# Design review: a minibinder against a HEPN AbiU2-like protein

The target was a HEPN AbiU2-like domain-containing protein from Alphaproteobacteria, possibly a single domain of it. The site was a mostly helical surface that mixed hydrophobic and charged side chains and took in some loops. Every structure and outcome described here was computed, and none was measured.

Target sequence: MLSIKNKIWLLDEVVSTAFGSWHIYLAGHDKFSDWPEECRSQSAYRGYTTLRSLLCHSLMVACYALVDSSNKAYSLHHAVKDPDLIVTPMAVNKCENCLRLRSKIATYRNNVTAHVNNRRTQSEWAQFANIKNGEIDAFLLSARAVVEELGKVNLGTEFVPSSRMPFQRDFNEFCRVIIDNKS

Starting binder, 73 residues: MTREELAEYLFRRIREAEPKTPEEVLDKFLEISDEAEKFAEAQGTPEASAFFNRLHRKILFEFIRVLIKVVAS

Backbone model:
Amino acid sequence: MLSIKNKIWLLDEVVSTAFGSWHIYLAGHDKFSDWPEECRSQSAYRGYTTLRSLLCHSLMVACYALVDSSNKAYSLHHAVKDPDLIVTPMAVNKCENCLRLRSKIATYRNNVTAHVNNRRTQSEWAQFANIKNGEIDAFLLSARAVVEELGKVNLGTEFVPSSRMPFQRDFNEFCRVIIDNKS
Amino acid sequence: MTREELAEYLFRRIREAEPKTPEEVLDKFLEISDEAEKFAEAQGTPEASAFFNRLHRKILFEFIRVLIKVVAS
């Protein structure tokens, strides 16, 4: 049985993973496309595209965990209905925003699970689900708002959100390693 | 098998895999992530689901480290 603190910290960790995966994914696109062609070795390009595939998958795993309505899960859906938590109308409203994307997230997850032995289809399944960048942005902002509201009203100053941590520094270091090794 | 034993087993599998290409890194990542998820689904509790979410984050970061090593070699 999860304690109130563990329920909120679990959700905060999932939101943090989703934000980190998404922000690194977006930053990587811009930086690699700016590389001079002679610096874009086949190994660096394959590394870059693989990193984006890992991040896309982890983003979707995290997003699904946030909207999973199964009685075997603890997601935002469960948290805003949890009688042990103080839940505000703002948290309910932001959770509803996240749930609007649930069917597209579930479509991605189910297709990836069905084709785990088909090693060439992951990025195609993200496109198949037709999830736009703006939809992911809105989803993540709403999810963070739910967790921060629940953390504030239930835990007060004990809650220190991690979803706003700066992932850009870690990505800059990864890019530097990739670029330096492709001289 | 406990959740902690599963985690230790999966990370040992990651260390022993020694993928040679970025594509092999992705394939192993998907395999290990799926195995962890199936373990949690088999237990069928919110606690197991929470454990999987935390474990998946650790698996992601480990595979990013492995990928950097493969690209750098």

The binder engaged the site with its second and third helices. Helix 2 lay against target Leu54 and His57 and formed salt bridges to target Arg46, Arg109 and Arg119. Helix 3 ran from the target's N-terminus past target Val14 and Ser58 to Leu51 and Phe174.

Each variant made a pair of binder substitutions in the running best, initially the starting design, so each outcome belonged to the pair.

## The ends of helix 3 and the face of helix 2

Relative to the running best, P46N with L67F was predicted to strongly disfavor complex formation. At opposite ends of helix 3, binder Pro46 had rested on target Lys72, and binder Leu67 on target Thr50 and Leu51. The variant could not be placed reliably, so crowding by the larger phenylalanine remained only a possibility.

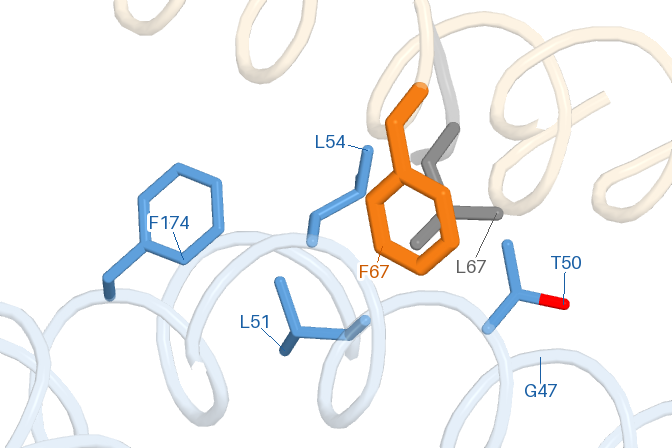
Binder L67F near target Thr50, Leu51 and Phe174, with the old side chain gray, the new one orange and target residues blue. Each close-up shows one of several predicted models, with close polar atoms joined by dashes; the discussion ignores those that don't recur across predictions.

According to the structural model, E23W with P46Y greatly decreased binding. Binder Glu23, early in helix 2, gave up its salt bridge to target Arg46, and the tryptophan lay against target Gln122. Binder Tyr46 met target Leu2, Ala73 and Tyr74 in place of Lys72. The added aromatic contact may have been a poor exchange for the charge pair.

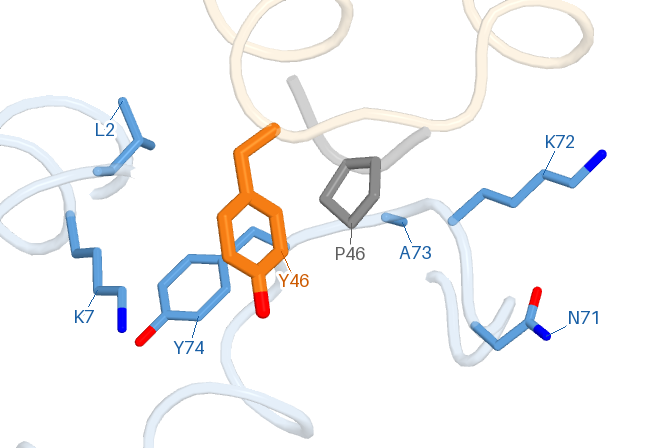
Binder P46Y beside target Leu2, Lys72, Ala73 and Tyr74.

Under the E23D and L30H variant, the modelled interaction was heavily disfavored. The shorter binder Asp23 paired with target Arg119 instead of Arg46, while binder His30 lay on target His57 as the leucine had. Either the redirected salt bridge or the more polar packing surface could have been responsible.

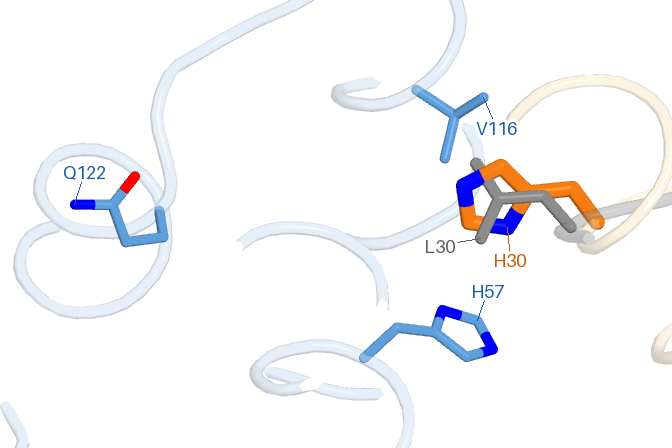
Binder L30H with target His57, Val116 and Gln122.

## Target His57 and the N-terminal patch

F29Y with A50F was expected to strengthen the complex, and both were carried forward. On helix 2, binder Tyr29 kept the ring's contacts with target Leu54 and His57 and added a hydrogen bond to that histidine. Early in helix 3, binder Ala50 had reached only target Leu10, whereas Phe50 also met Leu2, Leu11, Val14 and Tyr74. These gains plausibly outweighed the loss of binder Asp27's salt bridge to target Arg119 and binder His56's hydrogen bond to target Ser58.

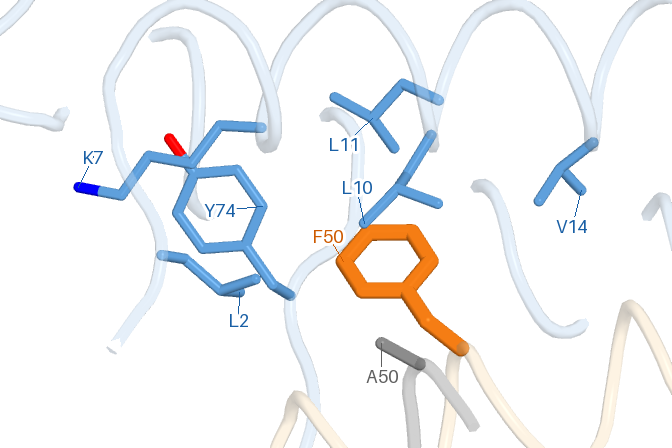
Binder A50F among target Leu2, Leu10, Leu11, Val14 and Tyr74.

## The surface around target Leu51 and Leu54

The computed verdict on D34P with I64L was strongly destabilizing for binding. Binder Asp34 had made no steady contact, and the proline, which only grazed target Val112 and Thr113, may have strained helix 2. On helix 3, binder Ile64 had sat against target Leu51 and Phe174, but the differently branched leucine made only glancing contact.

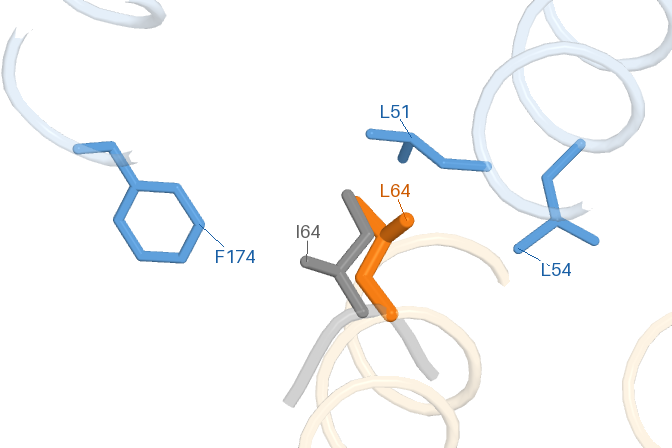
Binder I64L near target Leu51, Leu54 and Phe174.

Compared with the running best, E41T with I64R was predicted to disfavor complex formation. Binder Thr41 lost the glutamate's salt bridge to target Arg109 and merely brushed target Lys72. Binder Arg64 kept contact with target Leu51 and paired with Asp170, but left Phe174. The new salt bridge apparently did not repay those losses.

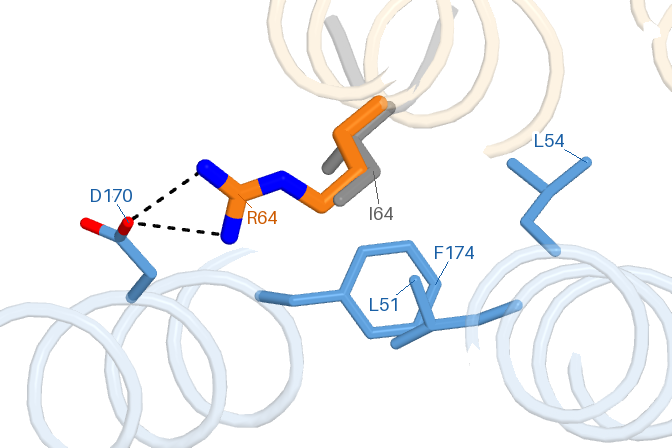
Binder I64R with target Leu51, Asp170 and Phe174.

In the structural model, F50Y with L67R sharply decreased binding. No dependable pose emerged to show new contacts. Binder Phe50 had occupied the target's leucine-rich N-terminal patch, and binder Leu67 had covered target Thr50 and Leu51, so the cost may have come from burying a hydroxyl, a charge or both.

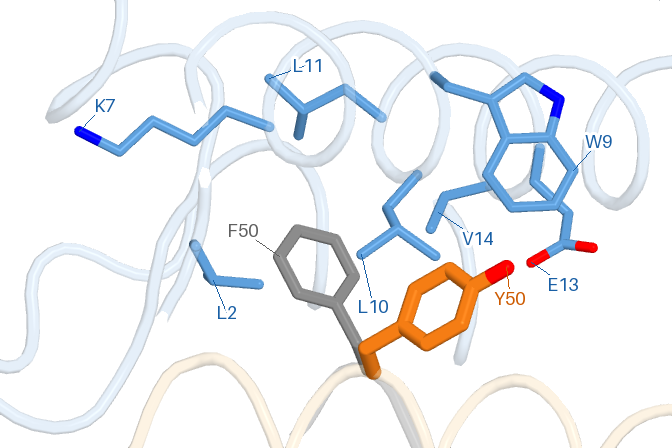
Binder F50Y, laid onto the earlier design's pose, near target Leu2, Leu10, Leu11 and Val14.

With L60I and L67K, the predicted interaction was strongly disfavored. Midway along helix 3, binder Ile60 retained the leucine's contacts with target Leu54 and Ser58, while binder Lys67 kept target Thr50 but lost Leu51. The binder shifted, and its Glu23 parted from target Arg46. This again suggested that a charge suited binder position 67 poorly.

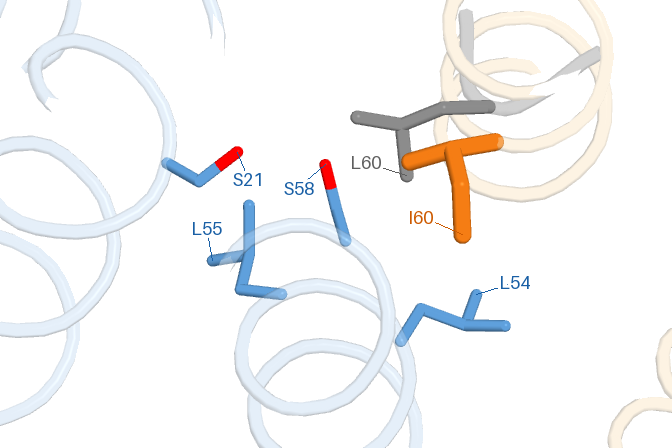
Binder L60I beside target Ser21, Leu54, Leu55 and Ser58.

L26I with L60Q was expected to weaken the complex greatly. On helix 2, binder Ile26 added target Leu54 to the existing contact with Ser53. Binder Gln60 left target Leu54 and hydrogen-bonded to Ser21 and Ser58. Those bonds may not have covered the cost of removing an amide from water and giving up hydrophobic packing.

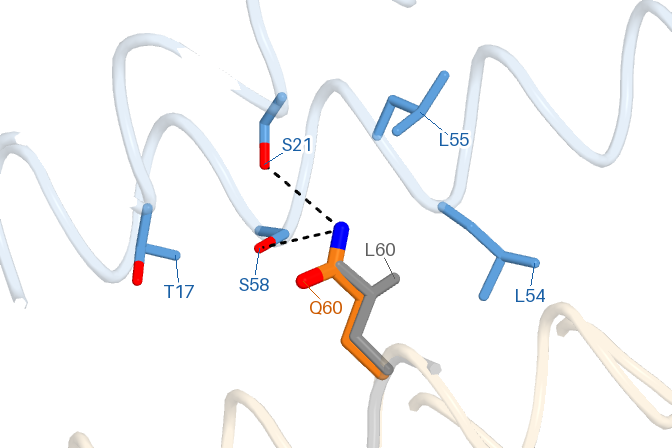
Binder L60Q with target Ser21, Leu54 and Ser58.

## The salt bridges to target Arg46 and Glu13

E23F with R54G was computed to be highly destabilizing for binding. The pair removed the binder charges that had met target Arg46 and Glu13, along with binder Arg54's packing against target Trp9. Glycine could also have loosened helix 3, although the variant's placement was too uncertain to interpret.

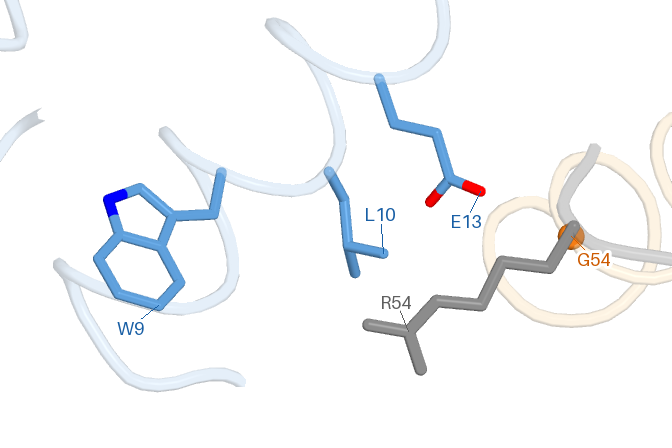
Binder R54G near target Trp9, Leu10 and Glu13.

Against the running best, E23R with R54P was predicted to disfavor complex formation by a wide margin. The same salt bridges were removed, and again no trustworthy pose resulted. Binder Arg23 would probably have repelled target Arg46, and proline would probably have disrupted the backbone hydrogen bonding of helix 3.

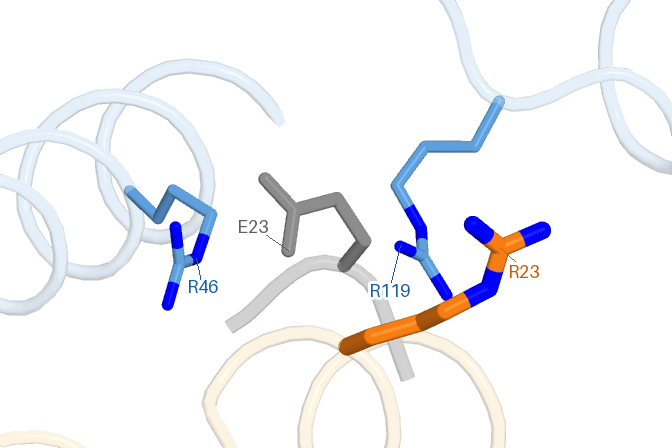
Binder E23R with target Arg46 and Arg119.

## Target Gly47, Thr50 and Leu51

According to the model, L67Y with V71I decreased binding. Binder Tyr67 hydrogen-bonded to the backbone of target Gly47 and kept Leu51 but left Thr50. Near the helix end, binder Ile71 stayed as peripheral as the valine. Binder Leu60 and Ile64 lost their respective contacts with target Leu54 and Leu51, suggesting that the added bulk disturbed neighboring packing.

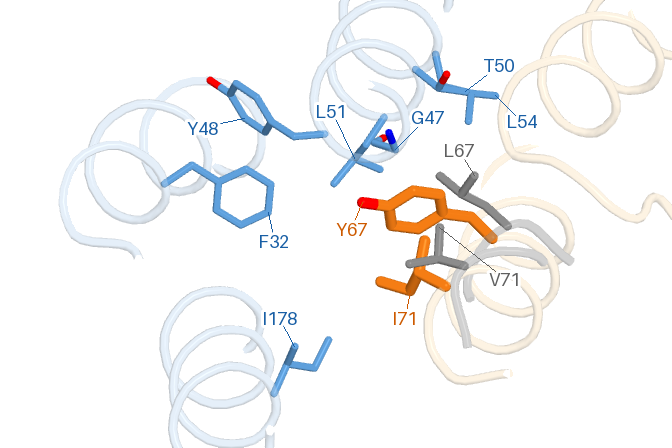
Binder L67Y and V71I near target Gly47, Thr50, Leu51 and Ile178.

Under E23L with I64L, the computed interaction was strongly disfavored. Binder Leu23 exchanged the salt bridge to target Arg46 for a faint touch on Thr50, and binder Leu64 only skimmed target Leu51, Leu54 and Phe174. Neither leucine appeared to replace the contact that had been removed.

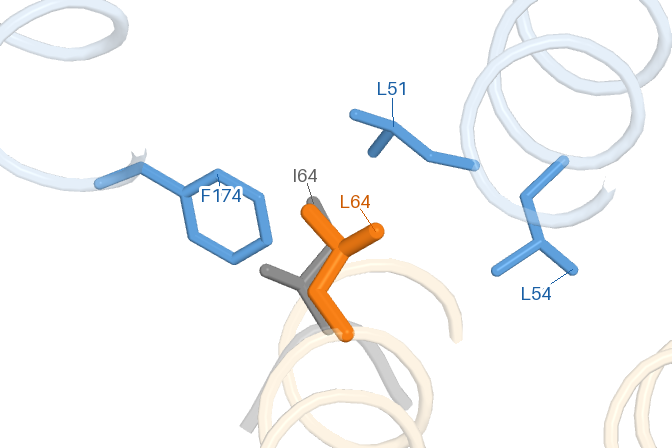
Binder I64L beside target Leu51, Leu54 and Phe174.

## Target Ala65, Ala73 and the C-terminal helix

S49H with A72K was expected to strengthen the complex, and the variant became the running best. Both original residues, at opposite ends of helix 3, had scarcely reached the target. Binder His49 now rested on target Ala73, and binder Lys72 on target Val177. Longer side chains may have closed gaps at the edges, while binder Asp27 and Ser33 gained hydrogen bonds to target His115 and His57, respectively.

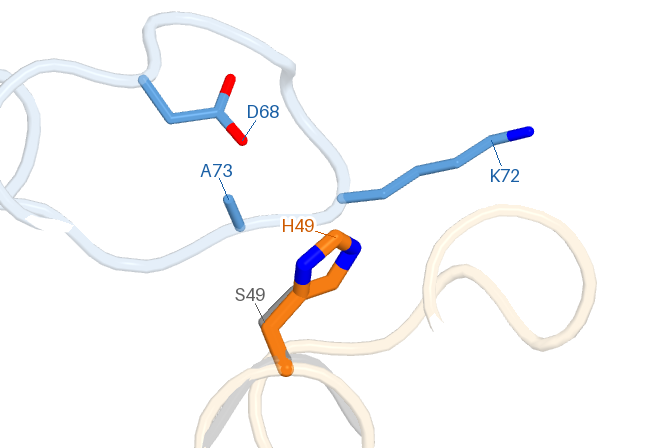
Binder S49H with target Asp68, Lys72 and Ala73.

The prediction for N53L with R65Q was stabilizing for binding, and both were kept. Binder Leu53 preserved the asparagine's contact with target Val14 and added Ala65, a plausible match between nonpolar side chains. Farther along helix 3, binder Arg65 had lacked a steady partner, whereas Gln65 hydrogen-bonded to target Asp170. The recently gained hydrogen bonds of binder Asp27 and Ser33 were lost.

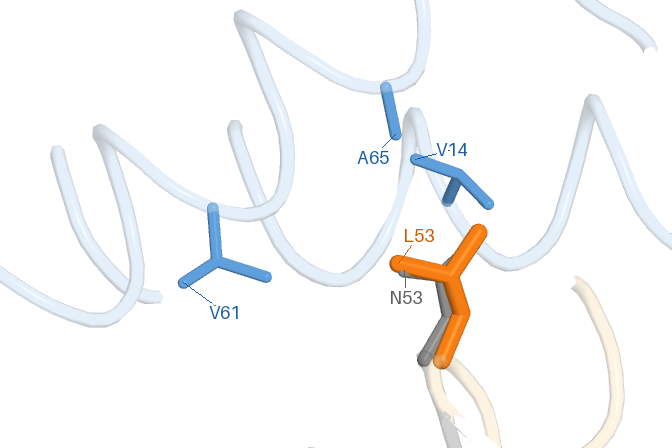
Binder N53L among target Val14, Val61 and Ala65.

## The N-terminal patch and the middle of helix 2

In the structural model, F50A with V71I left binding about the same, and the running best was retained. Binder Ala50 kept target Leu2 and Leu10 but lost Leu11 and Tyr74. Binder Ile71 added target Gly47 and Phe174 to the valine's contact with Val177. The changes may have offset each other, or Phe50 may have mattered less than its contacts implied.

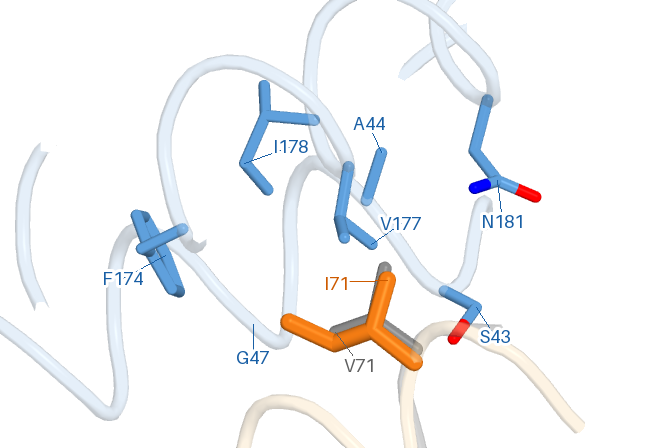
Binder V71I near target Gly47, Phe174 and Val177.

With Y29L and L30V, the modelled interaction was disfavored. Binder Leu29 still met target Leu54, and binder Val30 still met target Val116, but both lost contact with target His57, including the tyrosine's hydrogen bond. Uncovering that histidine was a likely cause.

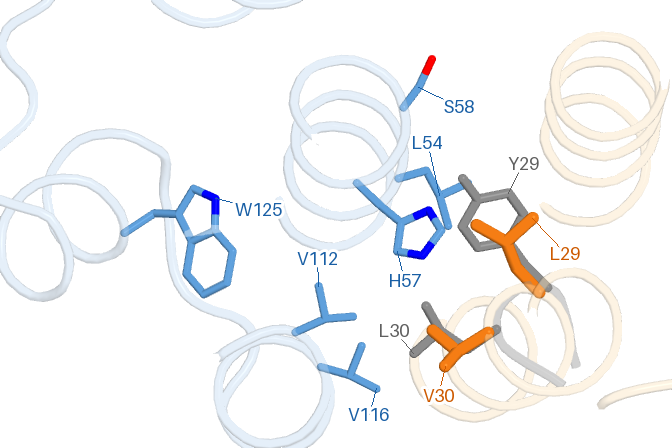
Binder Y29L and L30V with target Leu54, His57 and Val116.

D27W with F50S was expected to weaken the complex. Binder Asp27 had only brushed target Arg119, and the tryptophan spread over His115, Arg119 and Thr121. Binder Ser50, however, retained only target Leu10, and binder Tyr29 lost its hydrogen bond to target His57. A small polar residue may have suited the hydrophobic patch poorly, or the tryptophan may have unsettled helix 2.

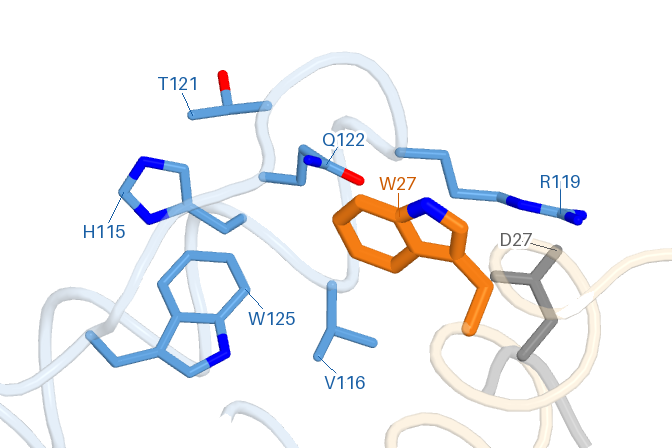
Binder D27W beside target His115, Arg119 and Thr121.

## The whole interface

The best design carried F29Y, S49H, A50F, N53L, R65Q and A72K. It was predicted to bind far better than the start, and its interface was modelled with confidence.

Final binder: MTREELAEYLFRRIREAEPKTPEEVLDKYLEISDEAEKFAEAQGTPEAHFFFLRLHRKILFEFIQVLIKVVKS

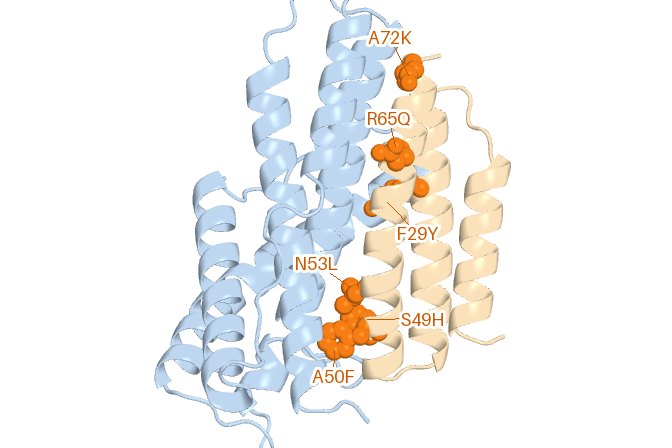
The final complex, with the target pale blue, the binder pale orange and the side chains that differ from the start as orange spheres.

The predictions favored a hydrophobic stripe along binder helix 3: Leu53 against target Val14 and Ala65, Leu60 against target Leu54, and Ile64 and Leu67 against target Leu51. Binder Phe50 filled the N-terminal patch, although alanine was tolerated alongside V71I. At the margins, the favored binder residues were polar and long enough to reach, with His49, Gln65 and Lys72 meeting target Ala73, Asp170 and Val177, respectively. On helix 2, the predictions favored binder Tyr29 and Leu30 around target His57. They also favored keeping the charge pairs of binder Glu23 with target Arg46 and binder Arg54 with target Glu13.

With the caution that no substitution was tested alone, the predictions argued against replacing binder Glu23 or Pro46, putting proline or glycine inside the contacting helices, and placing polar or charged residues at binder positions 60, 64 and 67. Even variants that swapped leucine and isoleucine at 60 or 64, or put a ring at 67, fared worse, so this surface appeared to favor a particular aliphatic shape at each position.